A binder for this site on the bacterial large ribosomal subunit protein uL23 faces a mixed chemical problem. Exposed aliphatic and aromatic side chains lie among arginines, lysines and acidic residues, so covering the greasy surface also means accommodating the charges around it.

The target sequence is: MDARDILIRPLITERTTELMAEGKYVFVVAKAANKIEISKAVSDIFKVKVESVNTVNVLGKVKRMGRSIGKRSDYKKAIVKLAAGETIEFFEA

The starting design is an antibody Fv: VH: EVQLQQSGVELVRAGSSVKMSCKASGYTYTNYLVNWVKQRPGQGLEWIGYNFFRNGFTAYNEKFKGKTTLTVDKSSSTAYMQLRSLTSEDSAVYFCARYAIDPLLQDVTYWGQGTTLTVSS VL: DIQMTQIPSSLSASLGDRVSISCRASQDILENLNWYQQKPDGTIKLLIYFASNLRSGVPSRFSGSGSGTDYSLTISNLEQEDIATYFCQQQGIFYSTFGGGTKLEIK

Modelled complex:
């Protein structure tokens, strides 16, 4: 799987911004991507050393549509911990 | 109304370079992507790449990496695209488009009017 | 690479008709899909973002739907001003892909 197809978008919230101080960066990633592929994609794209990757499958939110119920797509997020001293330029202020 | 103003028509010789501009007017917001898009006559849209206006981070379509350089000048709210080693295949309309990084905030997305590039032999 | 397959490539319909345009992604794009209208003069405007959100100022006869890999744009009650080419787009962090476009003509 191409590294650019693995990293879909950054997940930027107040909570994930706090994680950056711990060297952790959160992405929405392709559901089919495993930790090894995600680690390699981050390393290749950003030229950084990755210490670890944790993934979480997040259920899509249920949404009422008139008299019926719809659901957004499930997604996978990845919490990527970089080696000490590494940062990702994209996220810098 | 916010608009993106692109530089005018370019007629250039094969083998040369061109640098075109895309200026935001009315409002500036640094947390947006400036995308560049190619459209050859009678054809669809082809993504070239973007700059993240806040910090100058750049992403490129691999097809265009050796062909293009994307830059931003924050003081003038202007993005630039340089095309080098021009050939007739580069004759096209080139659009810039401003997108929010958050996909749910795209209500502020705007497209420039396009810059027509004609490469003569 | 995420590929976007847009069908049909051209479409001819009558005023007042309801039409739908399909866009399929080669993998789940999590509703990160936009729809654009390109008028005959070449100008491009955003219609729908994040699969189903109508941009401010776009007529309500335009609607978007879909999830996962399959998305559609529906235009109800076609008007003369709807003569245009329509494109879908997925927008990732590092890669964006457009569908091939659908040229809409009105009889």
């Amino acid at each position: 799987m191409d590294a650019r197809d693995i990293l879909i978008r950054p997940l930027i919230t107040e909570r994930t911004t706090e994680l950056m101080a711990e060297g952790k960066y959160v992405f929405v990633v392709a559901k089919a991507a495993n930790k090894i592929e995600i680690s390699k994609a981050v390393s290749d794209i950003f030229k950084v050393k990755v210490e670890s990757v944790n993934t979480v499958n997040v259920l899509g939110k249920v949404k009422r549509m008139g008299r019926s119920i719809g659901k957004r797509s499930d997604y996978k997020k990845a919490i990527v911990k970089l080696a000490a001293g590494e940062t990702i330029e994209f996220f810098e202020a | 109304e916010v608009q993106l103003q692109q530089s005018g028509v370019e007629l250039v010789r094969a083998g040369s370079s061109v640098k075109m501009s895309c200026k935001a007017s009315g409002y500036t917001y640094t947390n947006y992507l400036v995308n560049w898009v190619k459209q050859r006559p009678g054809q669809g849209l082809e993504w070239i790449g973007y700059n993240f206006f806040r910090n100058g981070f750049t992403a490129y379509n691999e097809k265009f990496k050796g062909k293009t350089t994307l830059t931003v000048d924050k003081s003038s709210s202007t993005a630039y695209m340089q095309l080098r080693s021009l050939t007739s295949e580069d004759s096209a309309v080139y659009f810039c488009a401003r997108y929010a990084i958050d996909p749910l905030l795209q209500d502020v997305t705007y497209w420039g009017q396009g810059t027509t590039l004609t490469v003569s032999s | 690479d995420i590929q976007m397959t847009q069908i049909p490539s051209s479409l001819s319909a009558s005023l007042g008709d309801r039409v739908s345009i399909s866009c399929r992604a080669s993998q789940d794009i999590l509703e990160n899909l936009n729809w654009y209208q390109q008028k005959p003069d070449g100008t491009i405007k955003l219609l729908i973002y994040f699969a189903s959100n109508l941009r401010s100022g776009v007529p309500s006869r335009f609607s978007g739907s879909g999830s996962g890999t399959d998305y559609s744009l529906t235009i109800s009650n076609l008007e003369q001003e709807d003569i245009a080419t329509y494109f879908c787009q997925q927008q990732g962090i590092f890669y964006s892909t457009f569908g091939g476009g659908t040229k809409l003509e009105i009889k």

All structures and binding effects described here are computed, not measured. Residues are numbered sequentially along each chain, without an antibody numbering scheme.

In the starting model, CDR-L3 lies against the target's N-terminal segment, CDR-H2 and CDR-H3 meet target F90, and CDR-L1 and CDR-L2 reach the stretch around target S73. Each variant is built on and compared with the current lead, initially this design.

## Serine and proline in CDR-L3

Light-chain I93S and Y95P are predicted to destabilize the complex severely. I93 rests against target L7 through P10 and F27, with a backbone-to-backbone hydrogen bond to I8, while Y95 only grazes target R4. The variant has no reliable pose. Lost hydrophobic packing or a loop distorted by proline could be responsible.

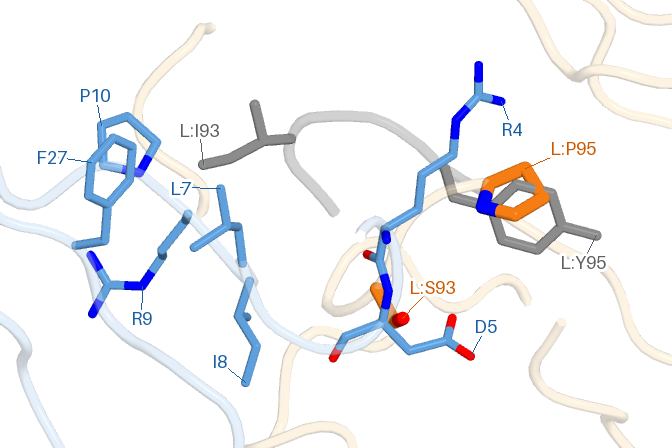
Light-chain I93S and Y95P overlaid on the earlier pose near target R4, I8 and F27, with old side chains gray, new ones orange and target residues blue. Each close-up shows one of several predicted models, with close polar atoms joined by dashes; the text counts only contacts that most of the models share.

## Proline in CDR-L1, leucine in CDR-L2

With light-chain N32P and F50L, the modelled interface deteriorates. F50 lies against target R72, whereas N32 just brushes target I8 and R9. The new contacts are uncertain, but leucine lacks the aromatic face that suits arginine, and proline may strain CDR-L1.

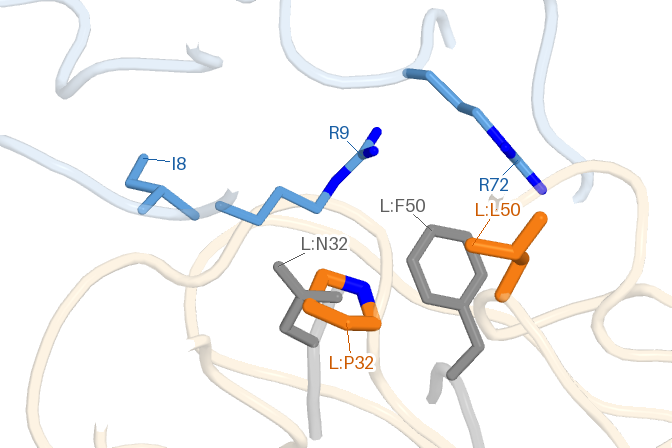
Light-chain F50L and N32P with target I8, R9 and R72.

## Glycine in CDR-L1, lysine in CDR-L3

Pairing light-chain D28G with I93K brings a large predicted destabilization. The first mutation removes a salt bridge to target K31, and the second puts a charge where isoleucine met nonpolar surface. Either could explain why no dependable pose emerges.

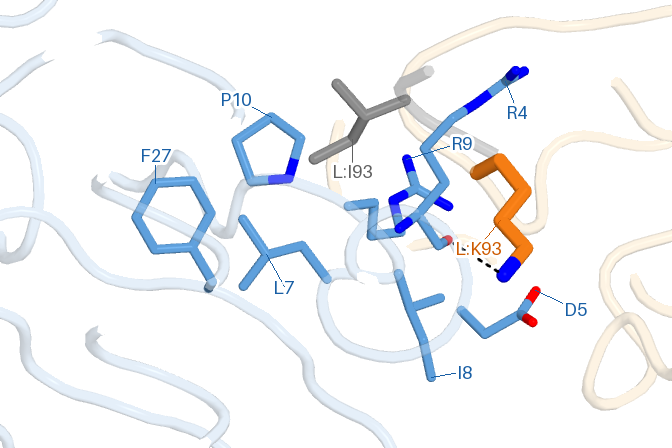
Light-chain I93K beside target L7, I8, P10 and F27.

## A pair of tryptophans

Light-chain E31W and F94W make the modelled interface deteriorate. E31 hydrogen bonds to target S73, and F94 nestles among target R4, L7, I45 and F46. Tryptophan cannot mimic a carboxylate and may crowd the phenylalanine's site, although the variant's placement is too uncertain to tell.

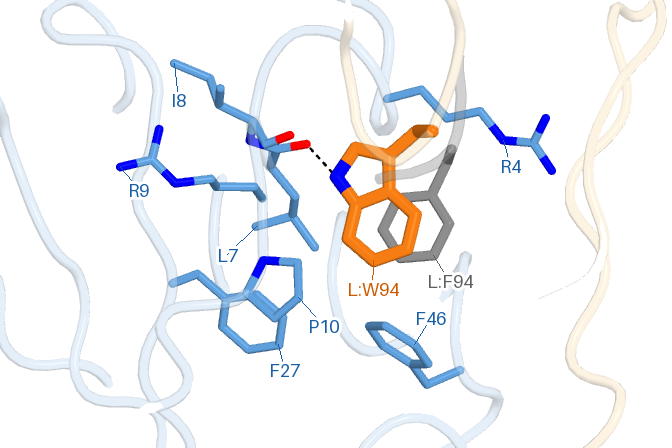
Light-chain F94W near target R4, L7 and F46.

## Aspartate in CDR-L1, glycine in CDR-L3

The combination of light-chain E31D and I93G is predicted to destabilize the complex, and it yields no trustworthy pose. The shorter acid may fall short of target S73, while glycine removes the side chain that covered target P10 and F27.

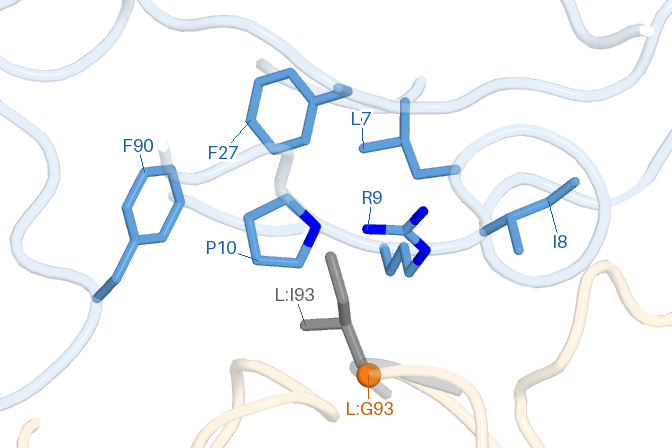
Light-chain I93G with target I8, P10 and F27.

## Histidine in CDR-H2, valine in CDR-L3

Heavy-chain F52H with light-chain I93V leaves the modelled interface about level. Histidine keeps the contact with target F90 and adds a hydrogen bond to its backbone. Valine retains the backbone bond to target I8 but trades L7 and F27 for F90.

Elsewhere, heavy-chain Y50 gains contact with target F90, while heavy-chain R54 and N55 lose bonds to the target backbone. Gains and losses seem to cancel, and the starting design remains the current lead.

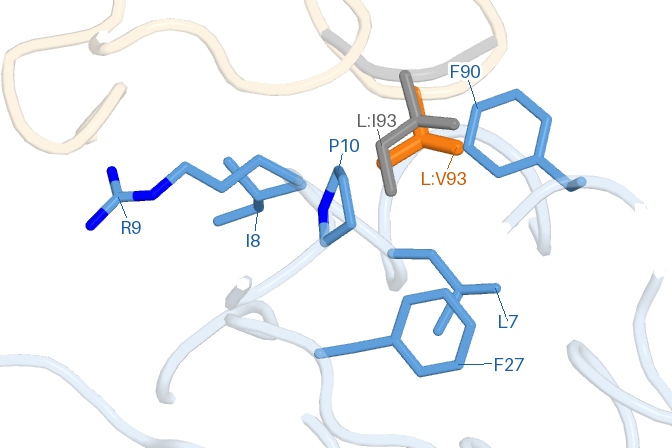
Light-chain I93V among target I8, P10, F27 and F90.

## Arginine in CDR-L1

On its own, light-chain L30R is predicted to destabilize the complex greatly. Leucine sits against target I8 and Y75, but the arginine variant cannot be placed with confidence. A long, charged side chain probably fits this hydrophobic spot poorly, especially with target K31 nearby.

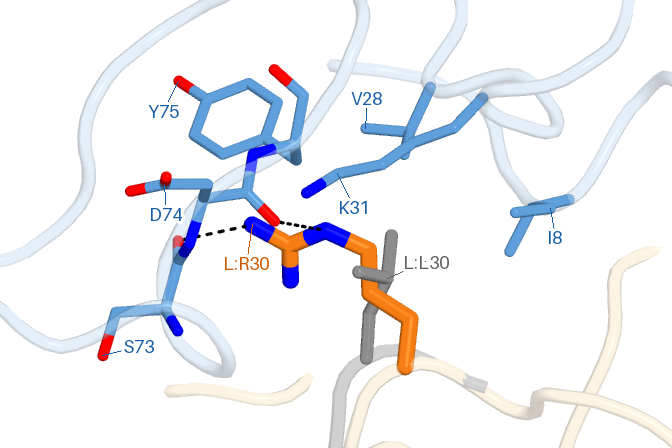
Light-chain L30R near target I8, K31 and Y75.

## Aspartate in CDR-L2, asparagine in CDR-L3

With light-chain S52D and G92N, the modelled interface improves. Serine hardly reached target R72, whereas aspartate forms salt bridges with both K63 and R72. Glycine only skimmed target I8, whereas asparagine packs against it and hydrogen bonds to the backbone of target R4. Both plausibly help by putting underused positions to work, and this variant becomes the current lead.

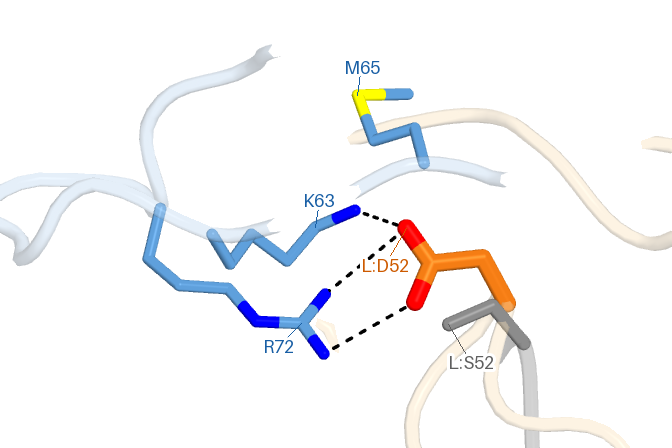
Light-chain S52D with target K63, M65 and R72.

## Aspartate in CDR-H2, serine in CDR-L2

Heavy-chain N55D and light-chain F50S are predicted to destabilize the complex. N55 hydrogen bonds to the target backbone at E89, F90 and E92. Aspartate lacks the donor amide and instead brings a negative charge close to target E89. Serine gives up most of the contact with target R72, and heavy-chain R54 loses its bond to the backbone of target F91.

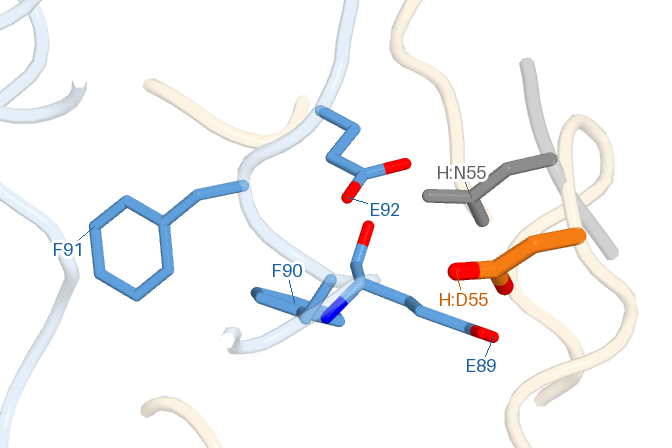
Heavy-chain N55D alongside target E89 through E92.

## Alanine in CDR-L2, tyrosine in CDR-L3

Under light-chain F50A and I93Y, the modelled interface deteriorates sharply, leaving no convincing pose. Alanine strips away the ring that met target R72. Tyrosine may be too bulky or polar for the space isoleucine fills between target P10, F27 and F90.

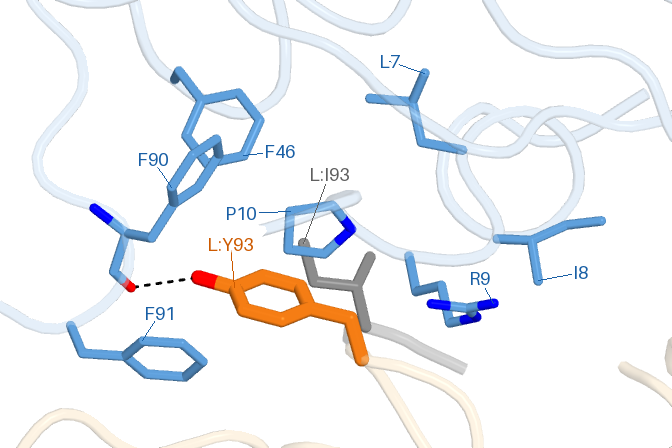
Light-chain I93Y near target L7, P10 and F90.

## Serine in CDR-H2, arginine in CDR-L1

Combining heavy-chain R54S with light-chain L30R is predicted to destabilize the complex. Serine loses the hydrogen bonds to the backbone of target F91 and E92. The new arginine exchanges leucine's contact with target Y75 for one with K31, presumably a poor partner for another positive residue.

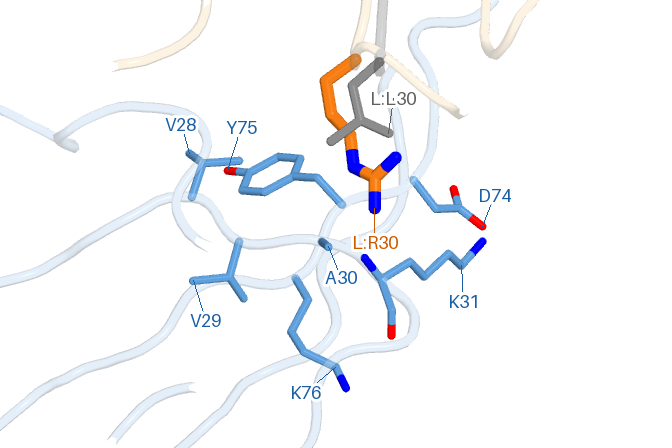
Light-chain L30R with target V28, K31 and Y75.

## Glycine in CDR-L1, leucine in CDR-L3

Light-chain N32G and I93L are predicted to stabilize the complex, and both carry forward. Position 32 stays at the fringe of target R9. Leucine keeps the backbone bond to target I8 and the packing with P10, F27 and F90, but no longer packs against L7 or I8. Heavy-chain F57 gains contact with target E89. Leucine's shape or glycine's flexibility might ease the fit, though the contacts do not clearly explain the gain.

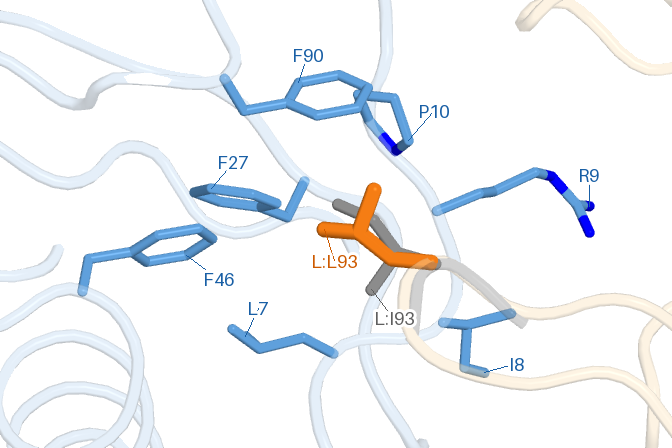
Light-chain I93L among target I8, P10, F27 and F90.

## Glutamine in CDR-L3

Light-chain L93Q alone makes the modelled interface deteriorate drastically, and no reliable pose remains. Glutamine is close to leucine in size and offers the same backbone, so polarity is the likely problem. Target P10, F27 and F90 give a buried amide little to hydrogen bond with.

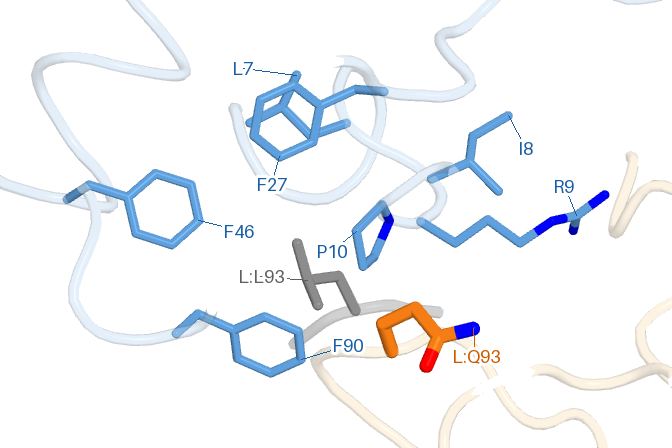
Light-chain L93Q beside target P10, F27 and F90.

## Glycine in CDR-H2, proline in CDR-L3

Together, heavy-chain R54G and light-chain Y95P are predicted to destabilize the complex strongly. In the current lead, R54 bonds to the backbone of target F91 and E92, while Y95 leans on target R4 and hydrogen bonds to D5. The variant's pose is unresolved. Besides removing these side chains, the mutations may reshape both loops.

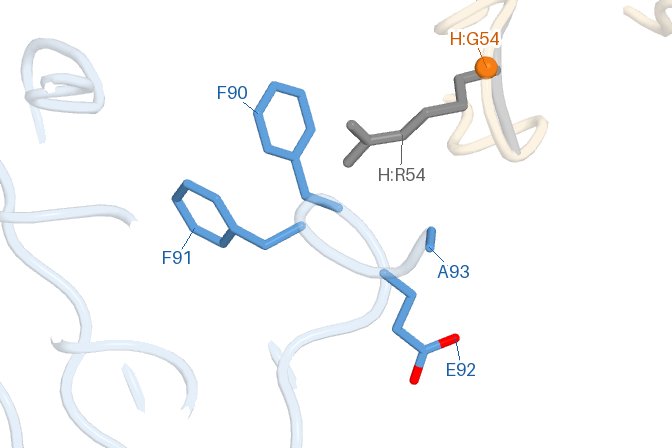
Heavy-chain R54G overlaid on the earlier pose, with target F90 through A93.

## Threonine in CDR-L3

With light-chain Y95T, the modelled interface improves, giving a new current lead. Threonine makes only glancing contact with target R4 and D5, so tyrosine's interactions there appear dispensable. Light-chain F50 gains packing with target R9. Meanwhile, light-chain D1 loses a salt bridge to target R4, and heavy-chain N55 and F57 lose contacts with target E92 and E89, respectively.

These changes do not readily account for the improvement. Perhaps a smaller residue lets the loop settle without the constraint that proline imposes.

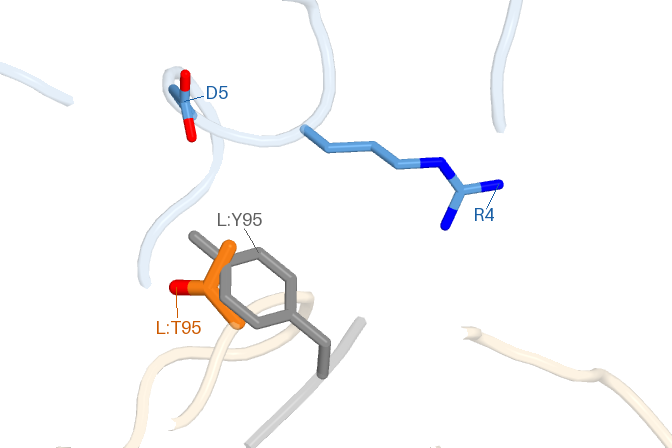
Light-chain Y95T next to target R4 and D5.

## Tyrosine in CDR-H2, histidine in CDR-L1

Heavy-chain F52Y plus light-chain L30H is predicted to destabilize the complex. Tyrosine still meets target F90. Histidine keeps target Y75 and adds I8, but the backbone at position 30 loses its hydrogen bond to target R9. Heavy-chain F57 also parts from target F46. The more polar rings may shift the fit, though neither mutation can be singled out.

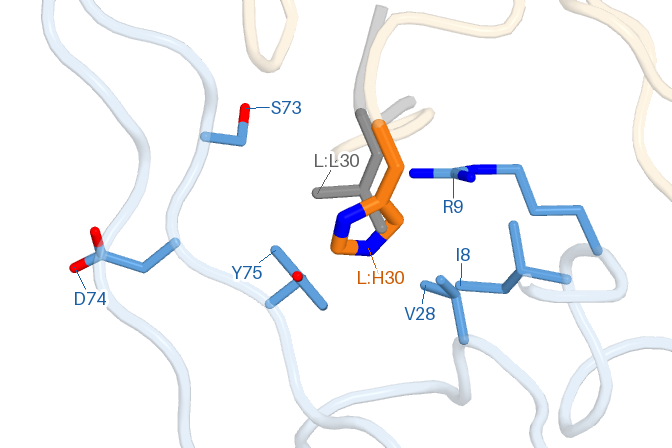
Light-chain L30H with target I8, R9 and Y75.

## Lysine in CDR-H2, tyrosine in CDR-L3

Heavy-chain R54K and light-chain Q91Y are predicted to stabilize the complex, and both are kept. Arginine lay against target E92 and bonded to the backbone there and at E89, whereas lysine forms a salt bridge with E92. Heavy-chain F52 gains contact with target E89 as heavy-chain F57 loses target F46. The charge pair is a plausible contributor. Position 91 has no persistent target contact before or after, but it could act indirectly.

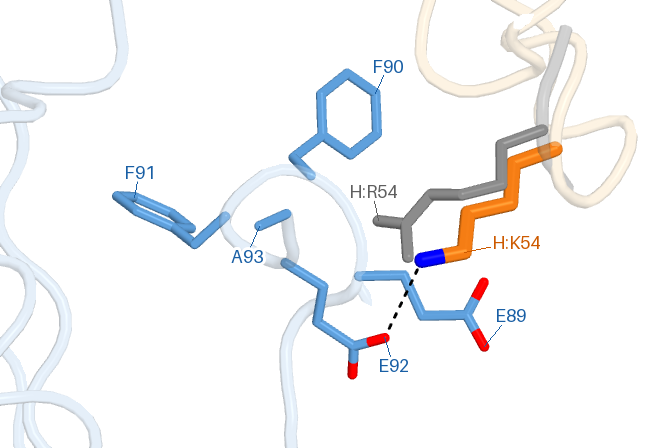
Heavy-chain R54K near target E89, F90 and E92.

## What the target wants

The best design overall carries heavy-chain R54K and light-chain N32G, S52D, Q91Y, G92N, I93L and Y95T. Its interface is confidently modelled and greatly improved over the start.

Its sequence is: VH: EVQLQQSGVELVRAGSSVKMSCKASGYTYTNYLVNWVKQRPGQGLEWIGYNFFKNGFTAYNEKFKGKTTLTVDKSSSTAYMQLRSLTSEDSAVYFCARYAIDPLLQDVTYWGQGTTLTVSS VL: DIQMTQIPSSLSASLGDRVSISCRASQDILEGLNWYQQKPDGTIKLLIYFADNLRSGVPSRFSGSGSGTDYSLTISNLEQEDIATYFCQQYNLFTSTFGGGTKLEIK

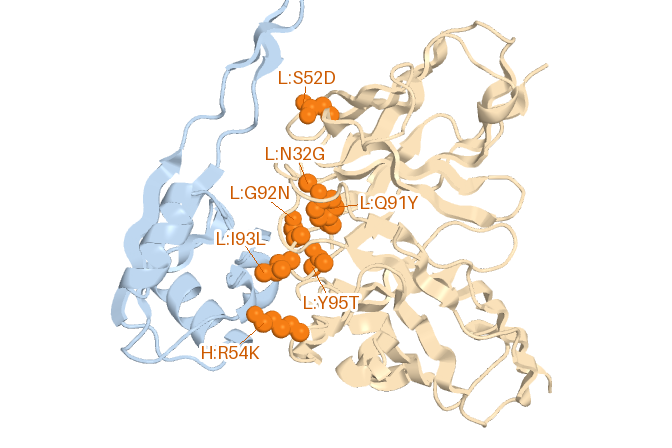
The whole final complex, with the target pale blue, the binder pale orange and side chains that differ from the start as orange spheres.

The predictions favor a hydrophobic center. Light-chain position 93 needs an aliphatic side chain, such as leucine, against target P10 and F90, with its backbone bonded to target I8. Light-chain F94 covers target L7 and I45, light-chain L30 meets target Y75, and heavy-chain F52, F57 and I101 gather around target F90.

At the edges, they favor matched polar chemistry: an acid at light-chain 52 for target K63 and R72, lysine at heavy-chain 54 for target E92, and a neutral hydrogen bond donor at heavy-chain 55 for target E89. The best design also retains the ring of light-chain F50 against target R9 and R72, and the bonds from light-chain E31 to target S73. Threonine is preferred to tyrosine at light-chain 95.

The clearest things to avoid are a polar side chain at light-chain 93 and arginine at light-chain 30. Paired mutations also warn, less directly, against glycine or tyrosine at light-chain 93, proline at light-chain 32 or 95, losing the ring at light-chain 50, and placing an acid beside target E89.